# Minibinder changes against a phage head-tail adaptor

The target was a phage head-tail adaptor, with this sequence: MRLHEDFGFFKREKIDDGMGNFYGKWVMKFRTKAAITYRQGSETVQASRLEGKQPAFLSIRRFSSAEDITTDWCCCNMRDTEFDQKTGNFKGAVYNIRAINLEPSNRQYYRLTLEGGVAIG

The starting design was a 73-residue minibinder: DFYIEVFYEFQEKANDIFDKFDEMGDISPEAFEKAYQQLNSLFEKFVKQHPGVDKEDIRKDWESFFYFWKELQ

This is the structural model for those sequences.
Amino acid sequence: MRLHEDFGFFKREKIDDGMGNFYGKWVMKFRTKAAITYRQGSETVQASRLEGKQPAFLSIRRFSSAEDITTDWCCCNMRDTEFDQKTGNFKGAVYNIRAINLEPSNRQYYRLTLEGGVAIG
Amino acid sequence: DFYIEVFYEFQEKANDIFDKFDEMGDISPEAFEKAYQQLNSLFEKFVKQHPGVDKEDIRKDWESFFYFWKELQ
Repeated sequence: MRLHEDFGFFKREKIDDGMGNFYGKWVMKFRTKAAITYRQGSETVQASRLEGKQPAFLSIRRFSSAEDITTDWCCCNMRDTEFDQKTGNFKGAVYNIRAINLEPSNRQYYRLTLEGGVAIG
Repeated sequence: DFYIEVFYEFQEKANDIFDKFDEMGDISPEAFEKAYQQLNSLFEKFVKQHPGVDKEDIRKDWESFFYFWKELQ
């Protein structure tokens, strides 16, 4: 499998402001090569025109840090989306992670079910 | 952050090695040992070039990365 995309993976962490309050901040946990497959069809294209959702599959290699991924995480293509590590803010497309499975054809890869075009968090 | 960039850079070079050996199909024991030695040399080089990186954290990710590739050979 050819992994050409550069994807960053992010967990929302609770940050103590030192006064008993907490706020959520996206923190990059790792960055890895990936392959993306956009799920498209005539029904999906028509729904996408009205709803703005973008379903996709993302393949990444398995490794220790990737085993921590949950459906509360998000990811983005680092070449298309800017991430400000200081504020935890994104500028560009971000994908929610809806499922984590092994690739059916090759179990050295995770297959992540992504959904773009919706609010994260 | 510095660790994330170092491990990502390692991944780019490791994937080139994996792709070369995956394209060969049936991997001989000699070719497998050569692949392992190339990956190990690459890892040691990256550790040496980045003394500020926690060696144990990057080793953990590197070893699991190689382990999952190895399990399918």

All structures and effects described here were predicted by computation, and none was measured.

Step 1. N15H, in the binder's first helix, ranked about the same as the starting design. Asn15 had formed a hydrogen bond with target Arg61, whereas histidine rested against target Lys33 and Arg61. Binder Leu72 also picked up a contact with target Asn106. The added packing may have offset the lost bond, and the starting design remained the parent sequence.

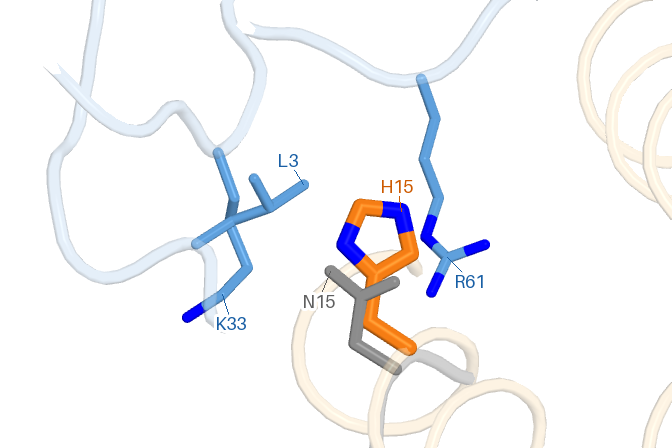
N15H beside target Leu3, Lys33 and Arg61, with the old side chain in gray, the new one in orange and target residues in blue. Throughout, dashed lines are the polar contacts of just the one model drawn; the text counts only contacts that most of the models share.

Step 2. I4M, F7L and F68E together had a strongly negative predicted effect. In the parent sequence, Ile4 lay along the target strand from Met28 to Arg31, Phe7 touched target Phe63, and Phe68, in the third helix, met target Arg62 and Phe63. The variant could not be placed reliably on the target. Disturbed nonpolar packing was a plausible cause, though no single change could be blamed.

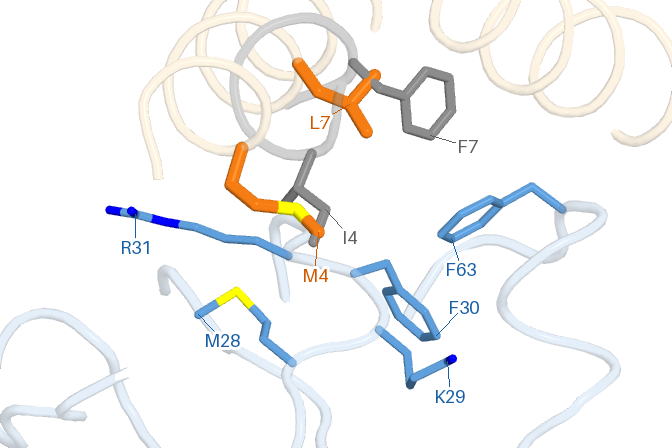
I4M and F7L with target Met28 to Arg31 and Phe63.

Step 3. Combining I4Y, D61G and W69T ranked far worse than the parent sequence and left the binding mode uncertain. Binder Asp61 had packed against target Phe63 and hydrogen-bonded to Ser65, while binder Trp69 only grazed target Arg61 and Gln108. Glycine removed the aspartate side chain and may have loosened the third helix, but tyrosine could also have been too bulky for the place Ile4 occupied.

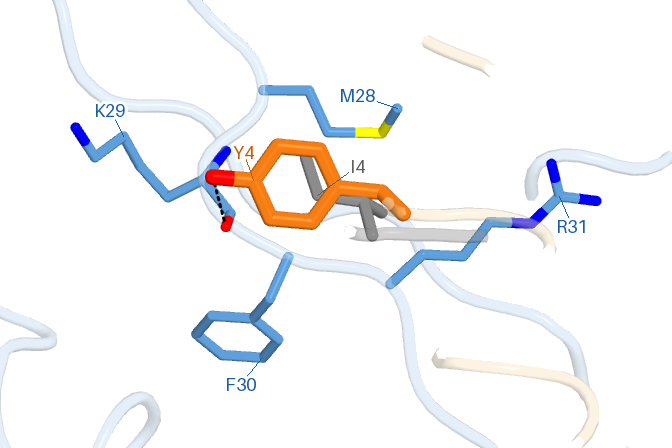
I4Y against target Met28, Lys29, Phe30 and Arg31.

Step 4. The predicted effect of F65W alone was negative. Phe65, in the binder's third helix, had sat against target Arg61 and Phe63. No dependable complex emerged with tryptophan, so its contacts were unknown, but the larger ring may not have fitted between the helix and those side chains.

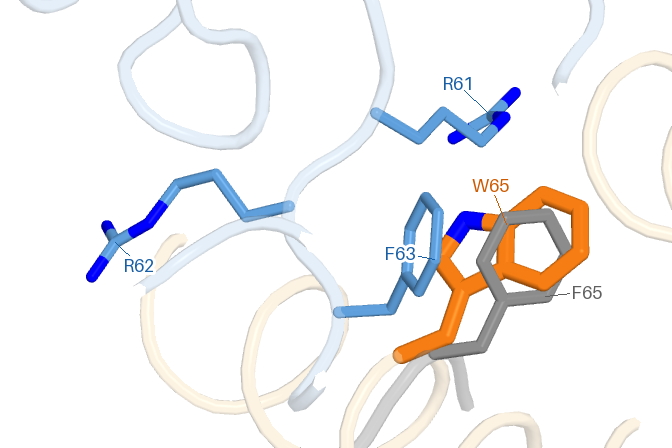
F65W near target Arg61, Arg62 and Phe63.

Step 5. F7Y ranked worse than the parent sequence. The change added only a hydroxyl to a binder ring that had packed against target Phe63, yet the binder's placement became uncertain. One possible reason is that burying a hydroxyl is costly unless it finds a hydrogen-bond partner.

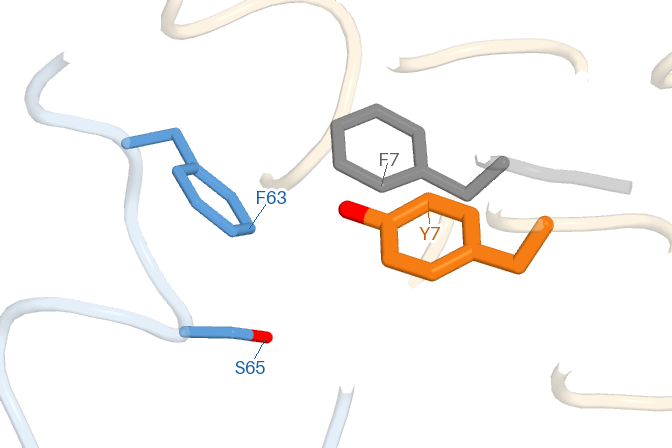
F7Y with target Phe63 and Ser65.

Step 6. With Q11R, the design ranked far worse. Binder Gln11 had hydrogen-bonded to the backbone of target Arg31 and to Thr32, against which it also packed. A glutamine amide can both donate and accept hydrogen bonds, which suits an exposed strand. Arginine is longer and would bring a positive charge near target Arg31 and Lys33, which may explain why no convincing complex was predicted.

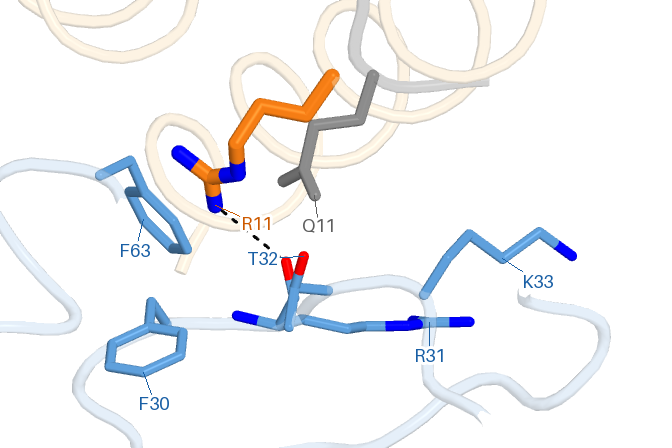
Q11R alongside target Phe30 to Lys33 and Phe63.

Step 7. Y8E, N15D and F65L were made together, and their predicted effect was strongly negative. Binder Tyr8 had spread across target Asp6, Arg31, Thr32 and Lys33, while binder Asn15 and Phe65 both met target Arg61. The variant had no trustworthy position on the target. Trading the broad tyrosine ring for a negative charge near target Asp6 was a reasonable suspect, although the other changes could have contributed.

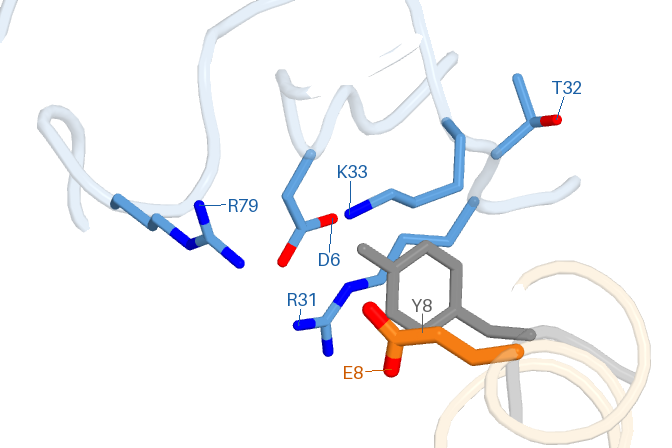
Y8E, with the variant laid onto the earlier design's pose, among target Asp6, Arg31, Thr32, Lys33 and Arg79.

Step 8. A variant carrying D22W, K60Q and F68D ranked far worse, and its interface could not be modelled with confidence. Binder Asp22 and Lys60 had only brushed target Arg61 and Ser64, respectively, whereas Phe68 had packed against target Arg62 and Phe63. As in step 2, an acid at position 68 might have been repelled by nearby target Glu67, but neither step tested that change alone.

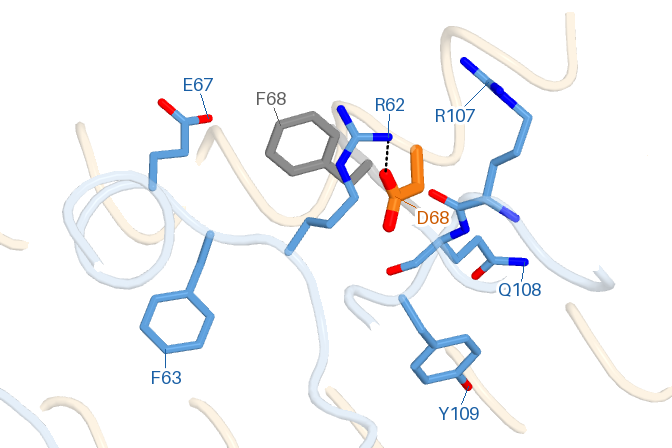
F68D with target Arg62, Phe63, Glu67 and Arg107 to Tyr109.

Step 9. S64N had a large negative predicted effect. The binder's Ser64 had nestled against target Phe63 and the target's own Ser64, hydrogen-bonding to the latter's backbone. Asparagine gave no reliable bound arrangement. It can form hydrogen bonds too, so the trouble probably lay in its size or geometry where the chains came close.

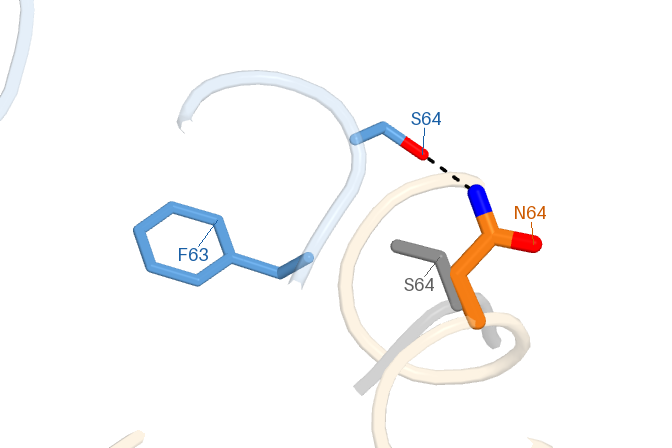
Binder change S64N facing target Phe63 and Ser64.

Step 10. F68T ranked far better and became the new parent sequence. Threonine kept the contact with target Arg62 but touched Gln108 in place of Phe63. Elsewhere, binder Phe7 reached target Phe30, and binder Gln11 gained packing with target Phe63 and a hydrogen bond to the Lys33 backbone. Binder Asp61 and Ser64 both lost their packing against target Phe63. The smaller, more polar side chain may have let the helices settle more comfortably, though size alone was not shown to be the cause.

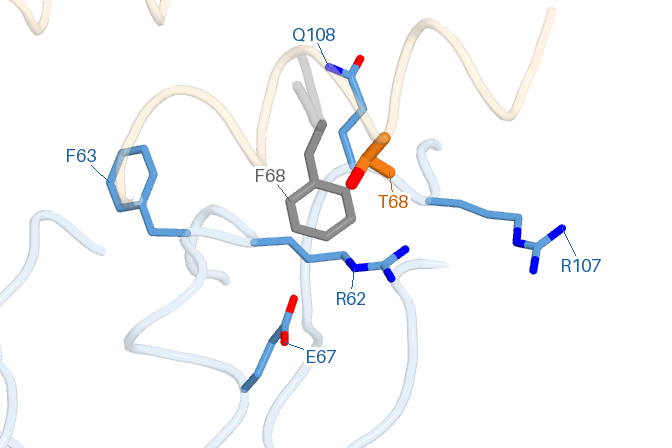
F68T among target Arg62, Phe63, Glu67, Arg107 and Gln108.

Step 11. Adding Y8K, N15W and K60S to the new parent sequence gave a strongly negative predicted effect. Binder Tyr8 had still covered target Asp6 and Arg31 to Lys33. Asn15 had touched target Lys33 and hydrogen-bonded to Arg61 and the Leu3 backbone, while binder Lys60 made little contact. The variant's placement was unresolved, but losing the tyrosine ring or crowding the polar site around position 15 could each have done harm.

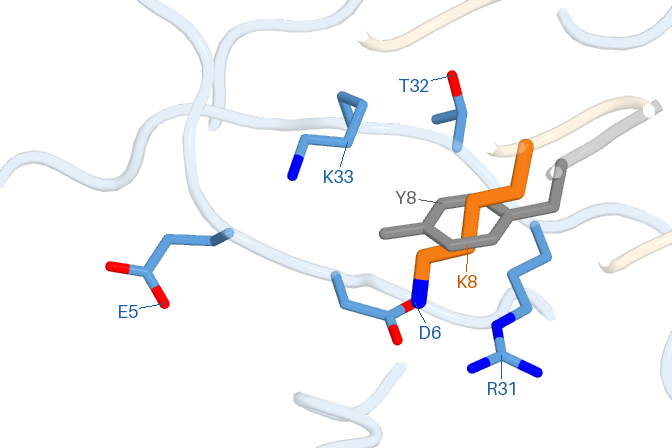
Y8K, with the variant laid onto the earlier design's pose, beside target Glu5, Asp6 and Arg31 to Lys33.

Step 12. Together, F32L, D61S and L72N ranked far worse. Binder Asp61 had made a network of hydrogen bonds with target Ser64 and Ser65, whereas serine hardly reached the target. Asn72 kept the contact of Leu72 with target Arg107 and added Gln108, and position 32, in the binder's second helix, had no lasting target contact either way. The contacts that binder Phe7 and Gln11 had gained in step 10 also disappeared. Losing the aspartate network seemed the likeliest cause, although it was not isolated.

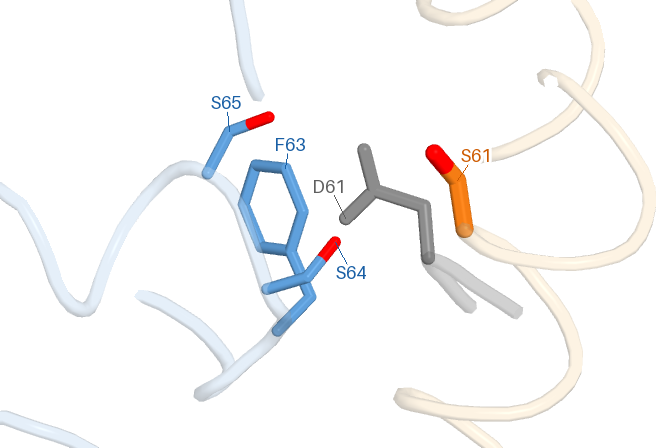
D61S next to target Phe63, Ser64 and Ser65.

Step 13. L72G, near the end of the third helix, ranked worse than the parent sequence. Leucine had leaned on target Arg107, while glycine made a hydrogen bond from its backbone to target Asn106. Binder Tyr8 and Thr68 gained hydrogen bonds to target Lys33 and the Arg62 backbone, respectively, and binder Ser64 met target Phe63 again. These gains apparently did not make up for losing the leucine packing and the step 10 contacts of Phe7 and Gln11.

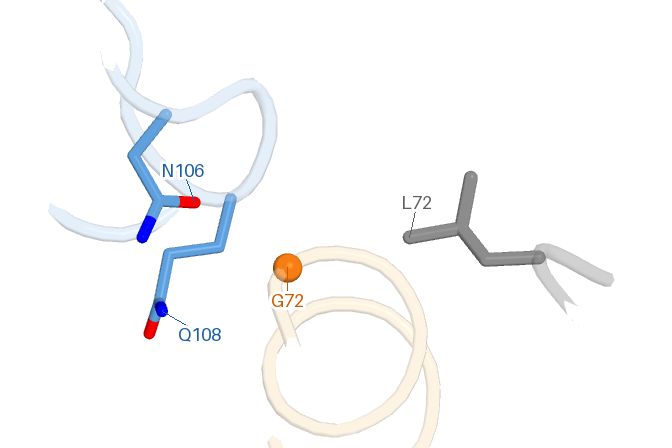
L72G, with the old binder laid onto the new pose, near target Asn106 and Gln108.

Step 14. F65L, T68Y and L72G in combination had a positive predicted effect, and all three entered the parent sequence. Leu65 still packed against target Arg61 and Phe63 but gave up the contacts of Phe65 with target Gln108 and Tyr109. Tyr68 lay against target Arg62, Phe63 and Glu67 and hydrogen-bonded to that glutamate, while Gly72 again bonded to target Asn106. Binder Asp61 and Ser64 regained target Phe63, Tyr8 bonded to target Lys33, and Phe7 and Gln11 lost their step 10 additions. Since L72G alone had ranked worse, the benefit presumably depended on Leu65, Tyr68 or the way the changes fitted together.

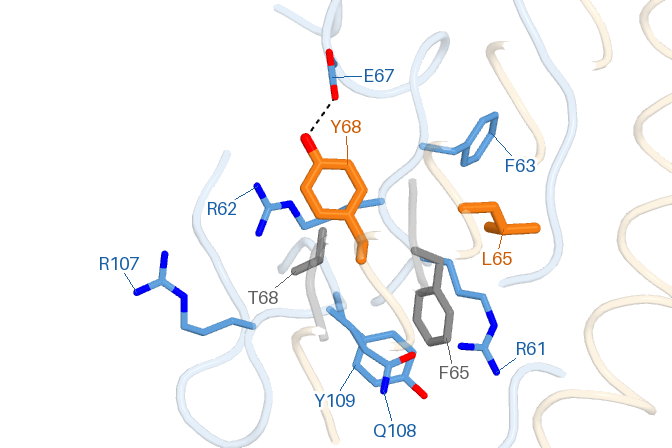
F65L and T68Y with target Arg61 to Phe63, Glu67 and Arg107 to Tyr109.

Step 15. D19Q left the ranking essentially unchanged and was not kept. Aspartate at this first-helix position had only skimmed target Arg61, and glutamine made similarly faint contact with target Arg2. The site was probably too peripheral for the lost charge to matter.

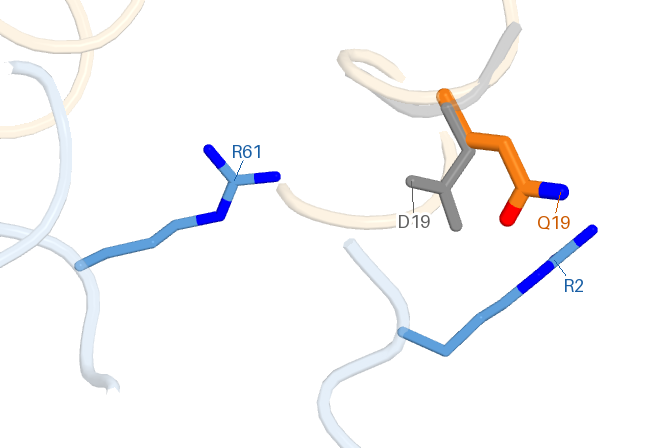
D19Q with target Arg2 and Arg61.

Step 16. The predicted effect of Y68N was about neutral, so the parent sequence kept its tyrosine. Asparagine lost the contacts with target Phe63 and Glu67 but stayed against Arg62 and hydrogen-bonded to its backbone. Binder Glu71 also formed a salt bridge with that arginine. These polar interactions may have compensated for the ring, suggesting that position 68 did not need to be aromatic.

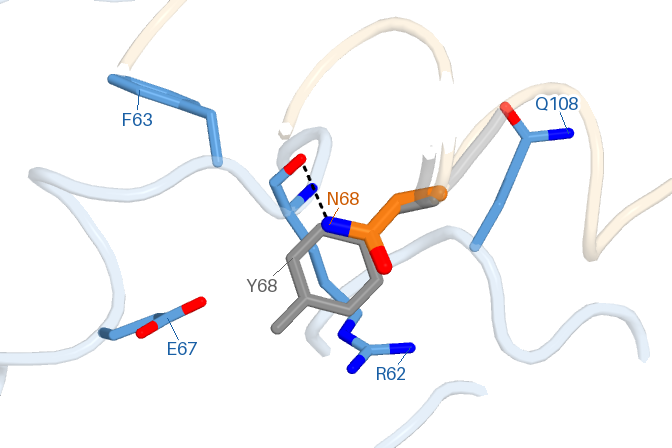
Y68N beside target Arg62, Phe63, Glu67 and Gln108.

The best design overall came from step 14. It ranked far better than the start, had a confidently predicted interface, and carried the net changes F65L, F68Y and L72G: DFYIEVFYEFQEKANDIFDKFDEMGDISPEAFEKAYQQLNSLFEKFVKQHPGVDKEDIRKDWESLFYYWKEGQ

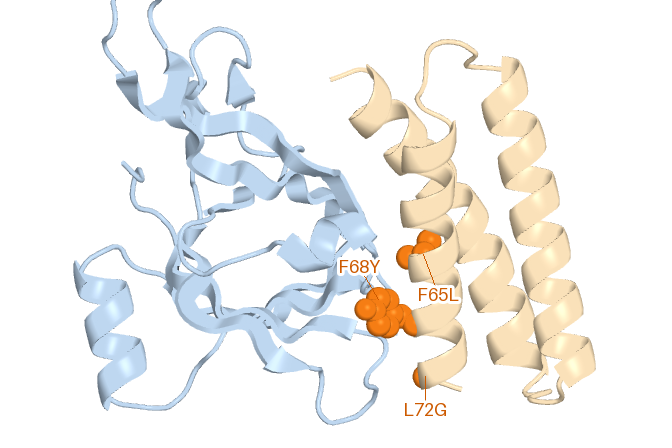
The whole final complex, with the target in pale blue, the binder in pale orange and side chains that differ from the start as orange spheres.

The predictions favored a binder that covered the target's Met28 to Lys33 strand with one helix and its Arg61 to Glu67 stretch mainly with another. On the first helix, that meant nonpolar Ile4 and aromatic Tyr8 over the strand, Phe7 against target Phe63, and the Gln11 amide bonded to the strand itself. Binder Glu5 and Glu12 formed salt bridges with target Arg31 and Lys33, though neither was varied. Single changes supported Phe7 and Gln11, while the case for Ile4 and Tyr8 rested on combinations.

On the third helix, the predictions favored a small serine at binder position 64, Asp61 hydrogen-bonded to target Ser65, and phenylalanine or leucine at 65. Position 68 did best with an uncharged side chain capable of hydrogen bonding near target Arg62: threonine ranked far above phenylalanine, and tyrosine and asparagine were comparable in the final background. Gly72 was favored only alongside Leu65 and Tyr68. The changes to avoid were tyrosine at 7, arginine at 11, asparagine at 64 and tryptophan at 65. On the weaker evidence of combined changes, the predictions also disfavored charged residues at 8, acids at 68 and shortening Asp61.